Side-chain requirements of a minibinder against the HU protein of Saganbacteria

The site considered here, on the DNA-binding protein HU from Saganbacteria, poses a problem of mixed chemistry. Aliphatic, methionine and aromatic side chains from its helices and strands lie among amides, hydroxyls and positive charges, so a binder must cover nonpolar surface while accommodating the polar groups beside it. All structures and effects on binding described below are computed by a predictive model, and none is measured.

The target sequence is: MNKQELCNMISKNTNMSKSKVMGMLDQTFGAISSSLKKGQEVRLVGFGTWKKVKRKARPGRNPQTGKKLTIPARNVVKFSTSQNLFDLIN

The starting design, a 76-residue minibinder, is: PLSRRRATRRIRRLLRRFARTGDRRPLIAAARVVDASPNVPGMALLEFILAALAVGDPGMRRAVRARLDDSERRSQ

Co-folded model of the target and the binder:
């Protein structure tokens, strides 16, 4: 399901215009992104938690050439599901 | 327009009613509050989005109900 399909479903279910729903989605995901950038968790009890996790730089190799390279330190986002969500899908 | 706190409370009350009964009318009423209220907190918007996606999905409605019940306990 992509963003447009999500927008269409919400618009249908709530009678909000697609334009208003798209703006609301942007606002919501913008707030989530901003919190994660600041290092804050986004915890939604019943569904899960987003958190920013730091990955250390490490040595690696190009799988095509075997040449040595450094995989740089980077931040990634992890989503951990709640028990309620686990139960919903099992 | 309602204050941020009053709008949030009204939205959550309506979403709980939707989650308990499956009746779309409270969900549509919550949508009108969202549309009229520029200052709704991001967590309340997310709860509304999840409820809107739960239409016709009793399992997802139960998850939304659990989220809203936890939110009420935490709001003092």

The binder's third helix lies across target Ile10, Met24, Leu25, Thr28, Leu44 and Phe47. Its second helix meets the target between Asn13 and Lys20, and its fourth runs beside target Arg43 to Phe47. Each variant is made from, and compared with, the best design so far, called the reference.

The first variant changes binder Arg67 to Phe in the fourth helix, and the call is that predicted binding stays about flat. The arginine rests against target Leu44. The ring reaches both Leu44 and Val45, but binder Leu50 loses its own contact with Leu44, so gain and loss may cancel. The starting design remains the reference.

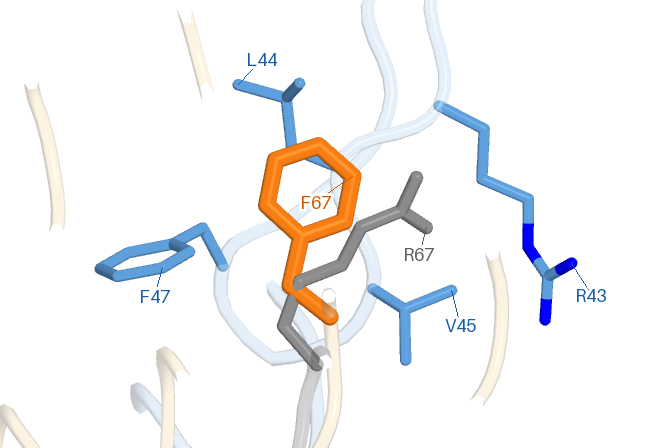
Binder Arg67 to Phe beside target Arg43, Leu44, Val45 and Phe47, with the old side chain in gray, the new in orange and target residues in blue. Dashes in these pictures mark polar contacts in a single prediction; the discussion ignores those that don't recur across predictions.

The verdict on binder Leu50 to Phe with Ala63 to Gly is improved predicted binding. At position 50, in the third helix, the ring keeps the leucine's partners, target Leu44 and Phe47. At position 63, in the fourth, the alanine's contact with Phe47 gives way to glancing approaches to target Val45, Gly46 and Asn84. Binder Leu46 also gains target Ile32. A larger ring and a smaller neighbor plausibly fit this nonpolar patch better, although their contributions cannot be separated. This variant becomes the reference.

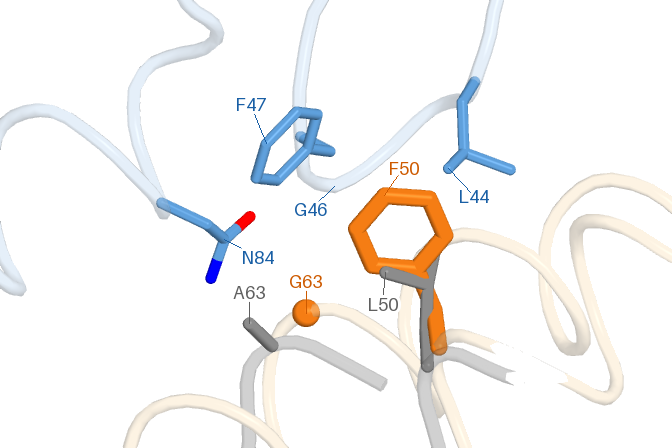
Binder Leu50 to Phe and Ala63 to Gly, with target Leu44, Gly46, Phe47 and Asn84.

The predicted effect of binder Ile28 to Leu with Leu45 to Gln is roughly neutral. Either isomer at position 28, in the second helix, touches target Thr14. Leu45, in the third, lies against target Met24 and Gln27, whereas glutamine keeps Met24 and hydrogen bonds to target Gln27 and Thr28. These bonds may only repay the cost of desolvating the amide and the loss of binder Leu46's contact with target Ile32. Neither mutation is kept.

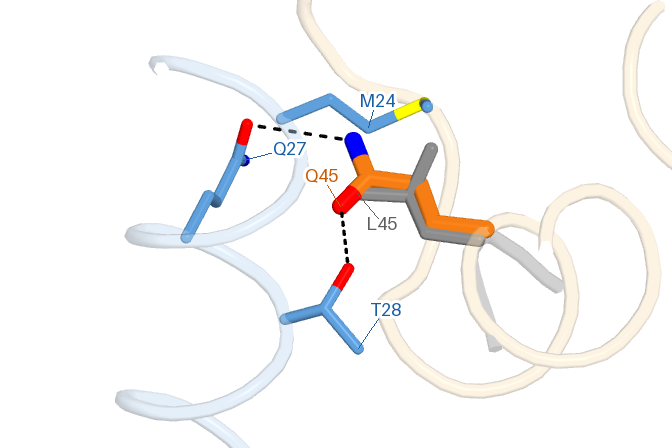
Binder Leu45 to Gln, with target Met24, Gln27 and Thr28.

Upon mutation of binder Arg24 to Glu, the complex is predicted to form about as readily. The arginine, in the second helix, hydrogen bonds to the backbone of target Asn13, while glutamate finds no lasting partner. The bond appears to be worth little, perhaps because water competes for it. The reference is unchanged.

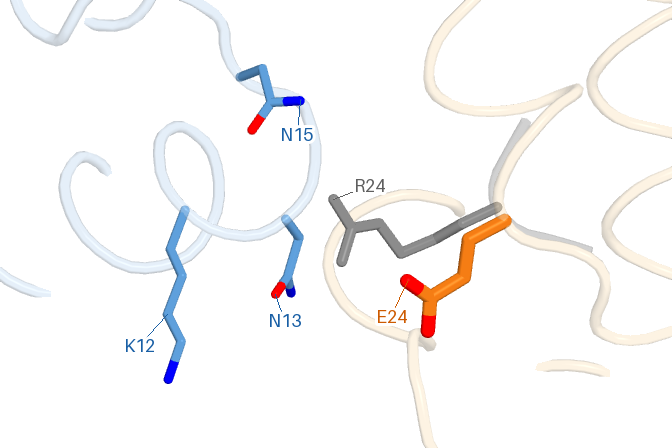
Binder Arg24 to Glu, near target Lys12, Asn13 and Asn15.

The model suggests that binder Arg67 to Lys leaves affinity lower than before. In the current reference the arginine touches target Leu44 and Val45, and lysine preserves both contacts and the charge. The contacts do not explain the decline, and Arg67 is retained.

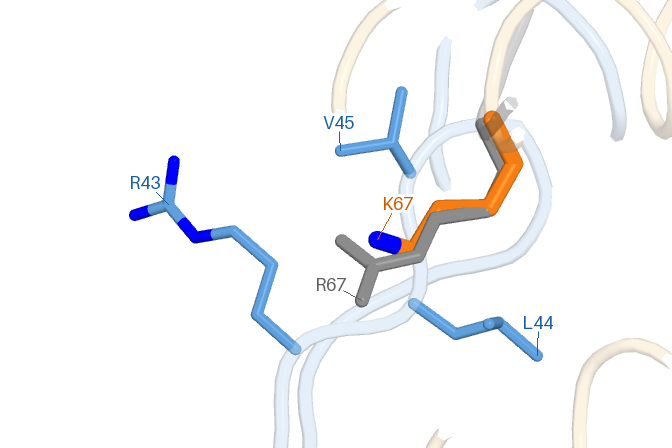
Binder Arg67 to Lys, with target Arg43, Leu44 and Val45.

For binder Ile49 to Met with Phe50 to Leu, the call is that predicted binding is down. Ile49 sits in the middle of the third helix, against target Ile10, Met24, Leu25 and Thr28, and methionine reaches all four. Leucine at position 50 holds target Phe47 but gives up Leu44. Binder Met43 picks up Leu44, while binder Leu46 loses target Ile32. The smaller side chain at 50 or the more flexible one at 49 could be responsible, and both are discarded.

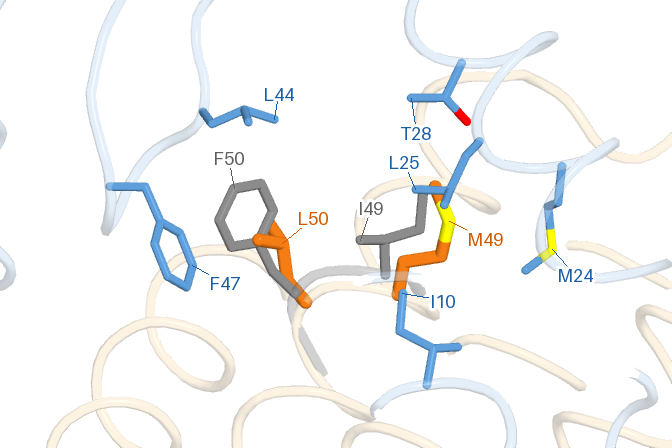
Binder Ile49 to Met and Phe50 to Leu, with target Ile10, Met24, Leu25, Thr28, Leu44 and Phe47.

The verdict on binder Ile49 to Leu with Phe50 to Val is reduced predicted binding. Leucine keeps the isoleucine's partners except target Thr28, while valine loses target Phe47 and only grazes Leu44. Binder Leu46 again loses target Ile32, although binder Asp35 gains target Met16. Both paired variants suggest that shape and volume matter here beyond hydrophobicity, but neither isolates a position. The reference stands.

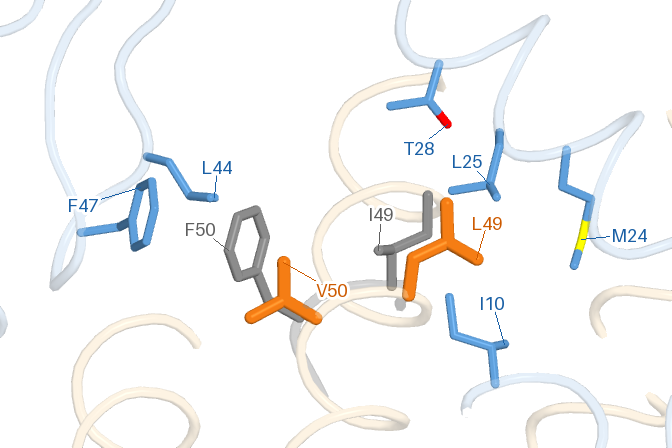
Binder Ile49 to Leu and Phe50 to Val, with target Ile10, Met24, Leu25, Thr28, Leu44 and Phe47.

The effect of binder Leu53 to Ala on predicted binding is favorable. The leucine, late in the third helix, contacts target Leu6, Met9 and Ile10, whereas alanine only brushes Met9. Lost contacts do not in themselves account for a gain. One possibility is that leucine crowds the target's first helix and a methyl group lets the binder sit more comfortably. Ala53 is carried into the new reference.

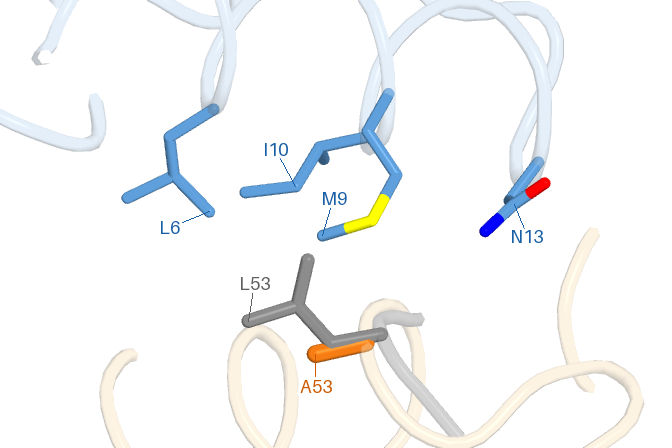
Binder Leu53 to Ala, with target Leu6, Met9, Ile10 and Asn13.

With binder Pro38 changed to Gly, the modelled complex forms less readily. The proline, in the loop before the third helix, only skims target Gln27. Glycine has no stable contact, and elsewhere binder Met60 gains target Leu88. So little changes at the interface that the cause may be conformational, since proline restrains a loop and glycine loosens it. Pro38 stays.

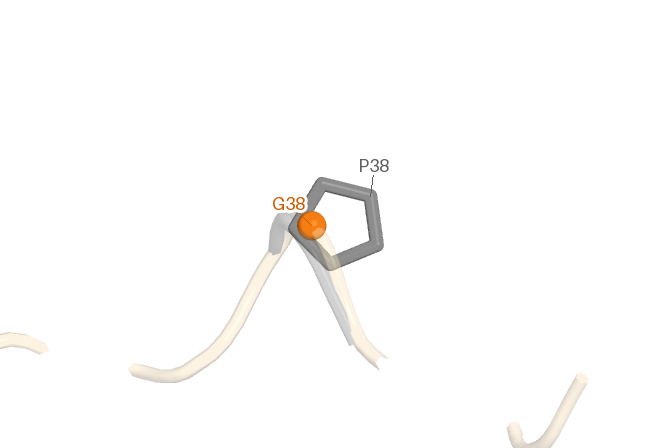
Binder Pro38 to Gly, with no target residue near enough to be drawn.

The model suggests that binder Leu45 to Ala with Ala66 to Gly leaves affinity far lower than before. Alanine at position 45 retains target Met24 but not Gln27. In the fourth helix, Ala66 lightly touches target Val45, Gly46 and Asn84, and glycine keeps only a faint contact with Val45. Binder Leu46 loses target Ile32 and binder Phe50 loses target Gly46. Binder Met43 gains target Leu44 and binder Arg67 bonds to the backbone of target Val45, evidently without compensating. Reduced burial and a less stable helix may both contribute, and neither mutation is adopted.

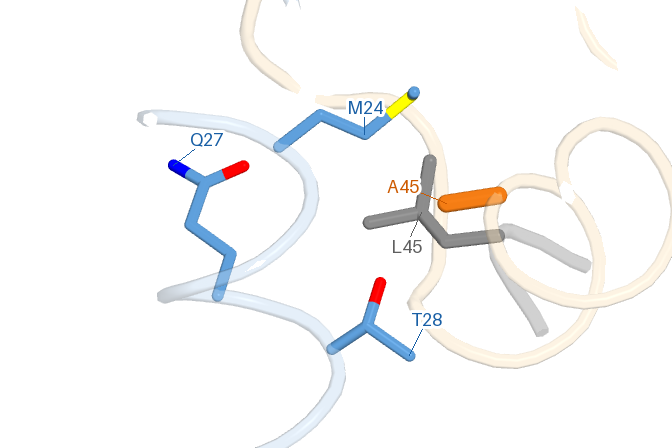
Binder Leu45 to Ala, with target Met24, Gln27 and Thr28.

The call on binder Leu46 to Tyr is a fall in predicted binding. This third-helix leucine spans target Thr28, Ile32 and Leu44, and tyrosine misses Ile32. Binder Ile49 also loses target Ile10 and Thr28, and binder Asp35 no longer lies against target Lys20, while binder Met43 and Met60 gain target Leu44 and Leu88, respectively. Such scattered changes suggest that the bulky phenol displaces the binder. Leu46 is kept.

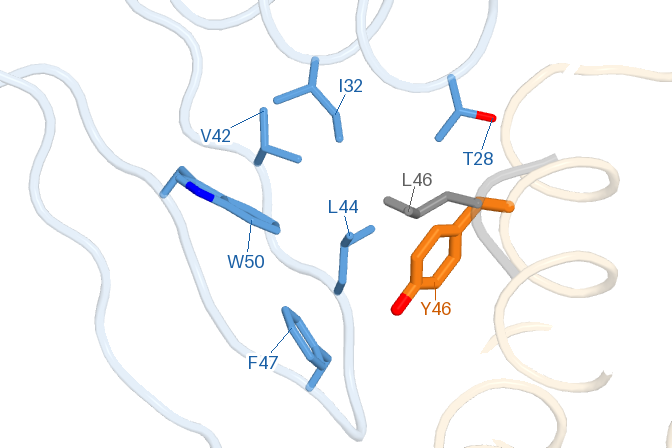
Binder Leu46 to Tyr, with target Thr28, Ile32, Val42, Leu44, Phe47 and Trp50.

For binder Leu46 to Met, the computed verdict is reduced binding. Methionine holds target Thr28 and Ile32 but misses Leu44. Binder Phe50 loses target Gly46, and binder Met60 again gains target Leu88. Since tyrosine and methionine each drop a different partner, leucine's compact branch seems best able to bridge the pocket. The reference is retained.

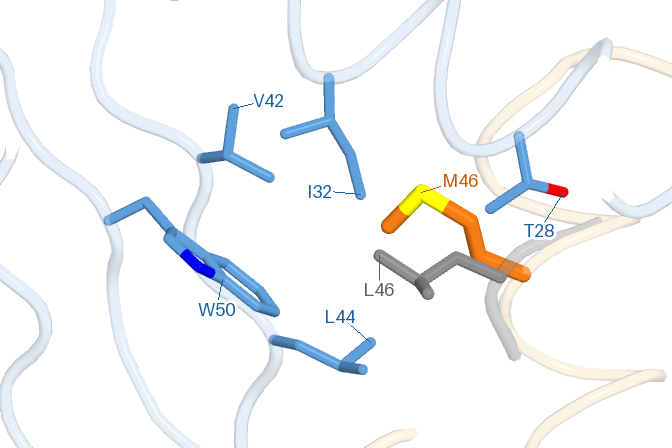
Binder Leu46 to Met, with target Thr28, Ile32, Val42, Leu44 and Trp50.

The predicted effect of binder Gly42 to Pro with Arg67 to Gln is favorable. Gly42 only brushes target Thr28 and Ala31, whereas proline settles against Ala31 and may stiffen the start of the third helix. Glutamine keeps the arginine's contacts with target Leu44 and Val45 and adds a hydrogen bond to the Val45 backbone. Binder Gly59 also gains a backbone hydrogen bond with target Asn84, and binder Asp70 a salt bridge with target Arg43. Charge removal alone is an incomplete explanation, since Phe67 brought no predicted gain in the starting design. Credit cannot be divided, and both mutations enter the reference.

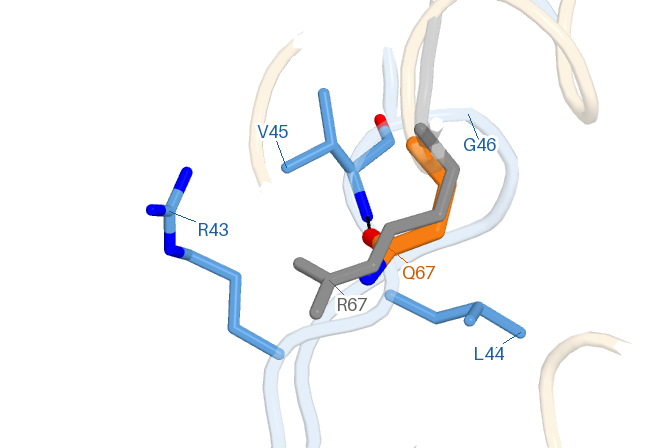
Binder Arg67 to Gln, with target Arg43, Leu44, Val45 and Gly46.

Upon mutation of binder Asp35 to Glu, the complex is expected to form about as readily. The aspartate, in the second helix, makes a salt bridge with target Lys20. The longer glutamate touches Lys20 and target Met16 but loses that bridge, apparently an even exchange. Asp35 remains.

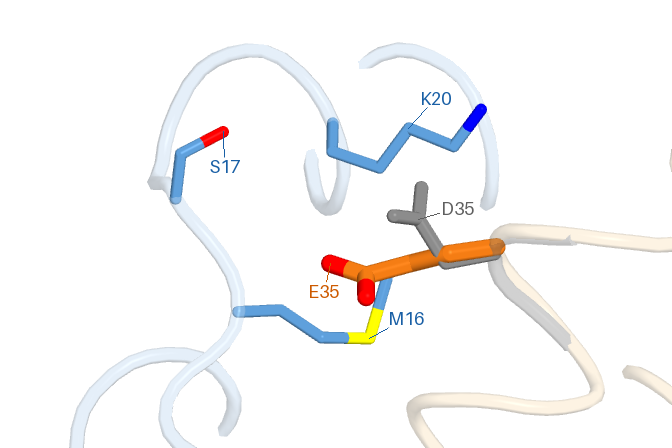
Binder Asp35 to Glu, with target Met16, Ser17 and Lys20.

The model suggests that binder Gly63 to Leu lowers affinity. Glycine sits just within reach of target Gly46 and Asn84, and leucine extends to target Asn84 and Leu88. However, the hydrogen bonds from binder Gly59 and Gln67 disappear, as does binder Phe50's contact with target Gly46. The added bulk probably holds the fourth helix away from the target, and Gly63 is kept.

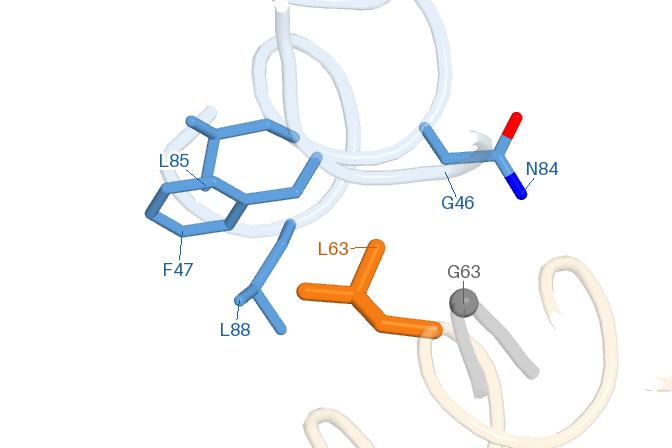
Binder Gly63 to Leu, with target Gly46, Phe47, Asn84, Leu85 and Leu88.

For binder Ala52 to Trp with Met60 to Leu, the call is that predicted binding is down. Ala52, in the third helix, touches target Ile10 and makes a backbone hydrogen bond with target Asn13. Tryptophan trades these for contacts with target Met9, Asn13 and Thr14. In the fourth helix, leucine turns methionine's glancing approach to target Asn84 and Leu88 into firmer contact with Leu88. Binder Asp35 gains target Met16 and a backbone hydrogen bond with Lys20, but binder Arg24 releases target Asn13, and binder Leu27 and Ile28 leave target Thr14. The indole may wedge the second helix away, although it is not tested alone. Neither mutation is kept.

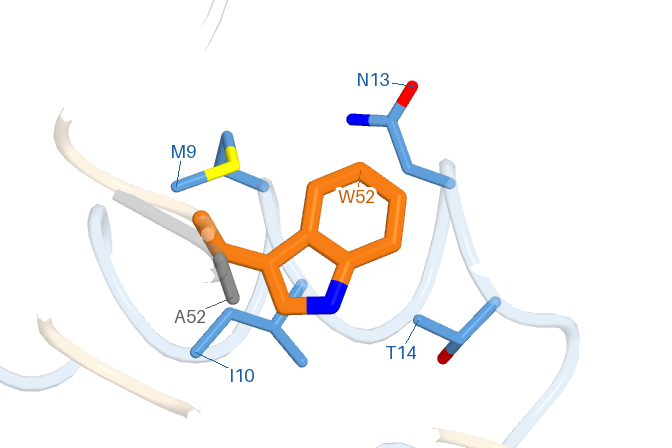
Binder Ala52 to Trp, with target Met9, Ile10, Asn13 and Thr14.

The best design overall therefore carries Gly42 to Pro, Leu50 to Phe, Leu53 to Ala, Ala63 to Gly and Arg67 to Gln. It is predicted to bind far better than the starting design, and its interface is modelled with confidence.

Its sequence is: PLSRRRATRRIRRLLRRFARTGDRRPLIAAARVVDASPNVPPMALLEFIFAAAAVGDPGMRRGVRAQLDDSERRSQ

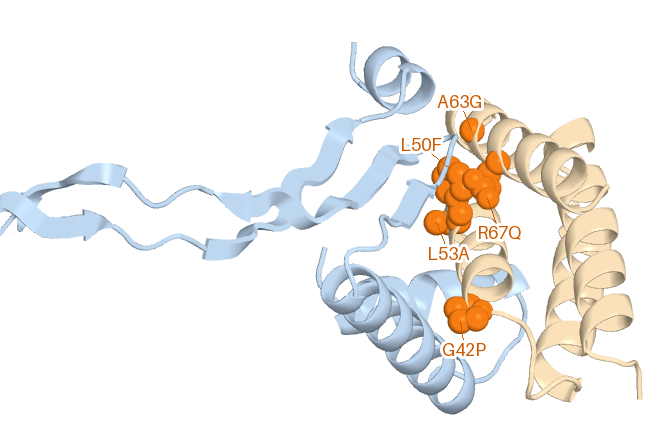
The final complex, with the target in pale blue, the binder in pale orange and the side chains that differ from the start as orange spheres.

The predictions favor an interface carried by closely fitted nonpolar side chains on the binder's third helix. Leu46 bridges target Thr28, Ile32 and Leu44. Ile49 covers target Ile10, Met24, Leu25 and Thr28, and Phe50 covers target Leu44, Gly46 and Phe47, although these two are supported only by paired mutations. Binder Phe48, never varied, lies against target Thr14, Met16 and Met24, and position 45 appears to accept leucine or glutamine. Around this core the predictions favor small residues at binder positions 53 and 63 and probably 52, proline at 38, and proline at 42 together with glutamine at 67. The polar contacts of binder Arg24 and Asp35 appear individually dispensable. The predictions disfavor tyrosine or methionine at 46, lysine at 67, glycine at 38, joint truncation of 45 and 66, and bulk that gains local contacts at the expense of neighboring ones.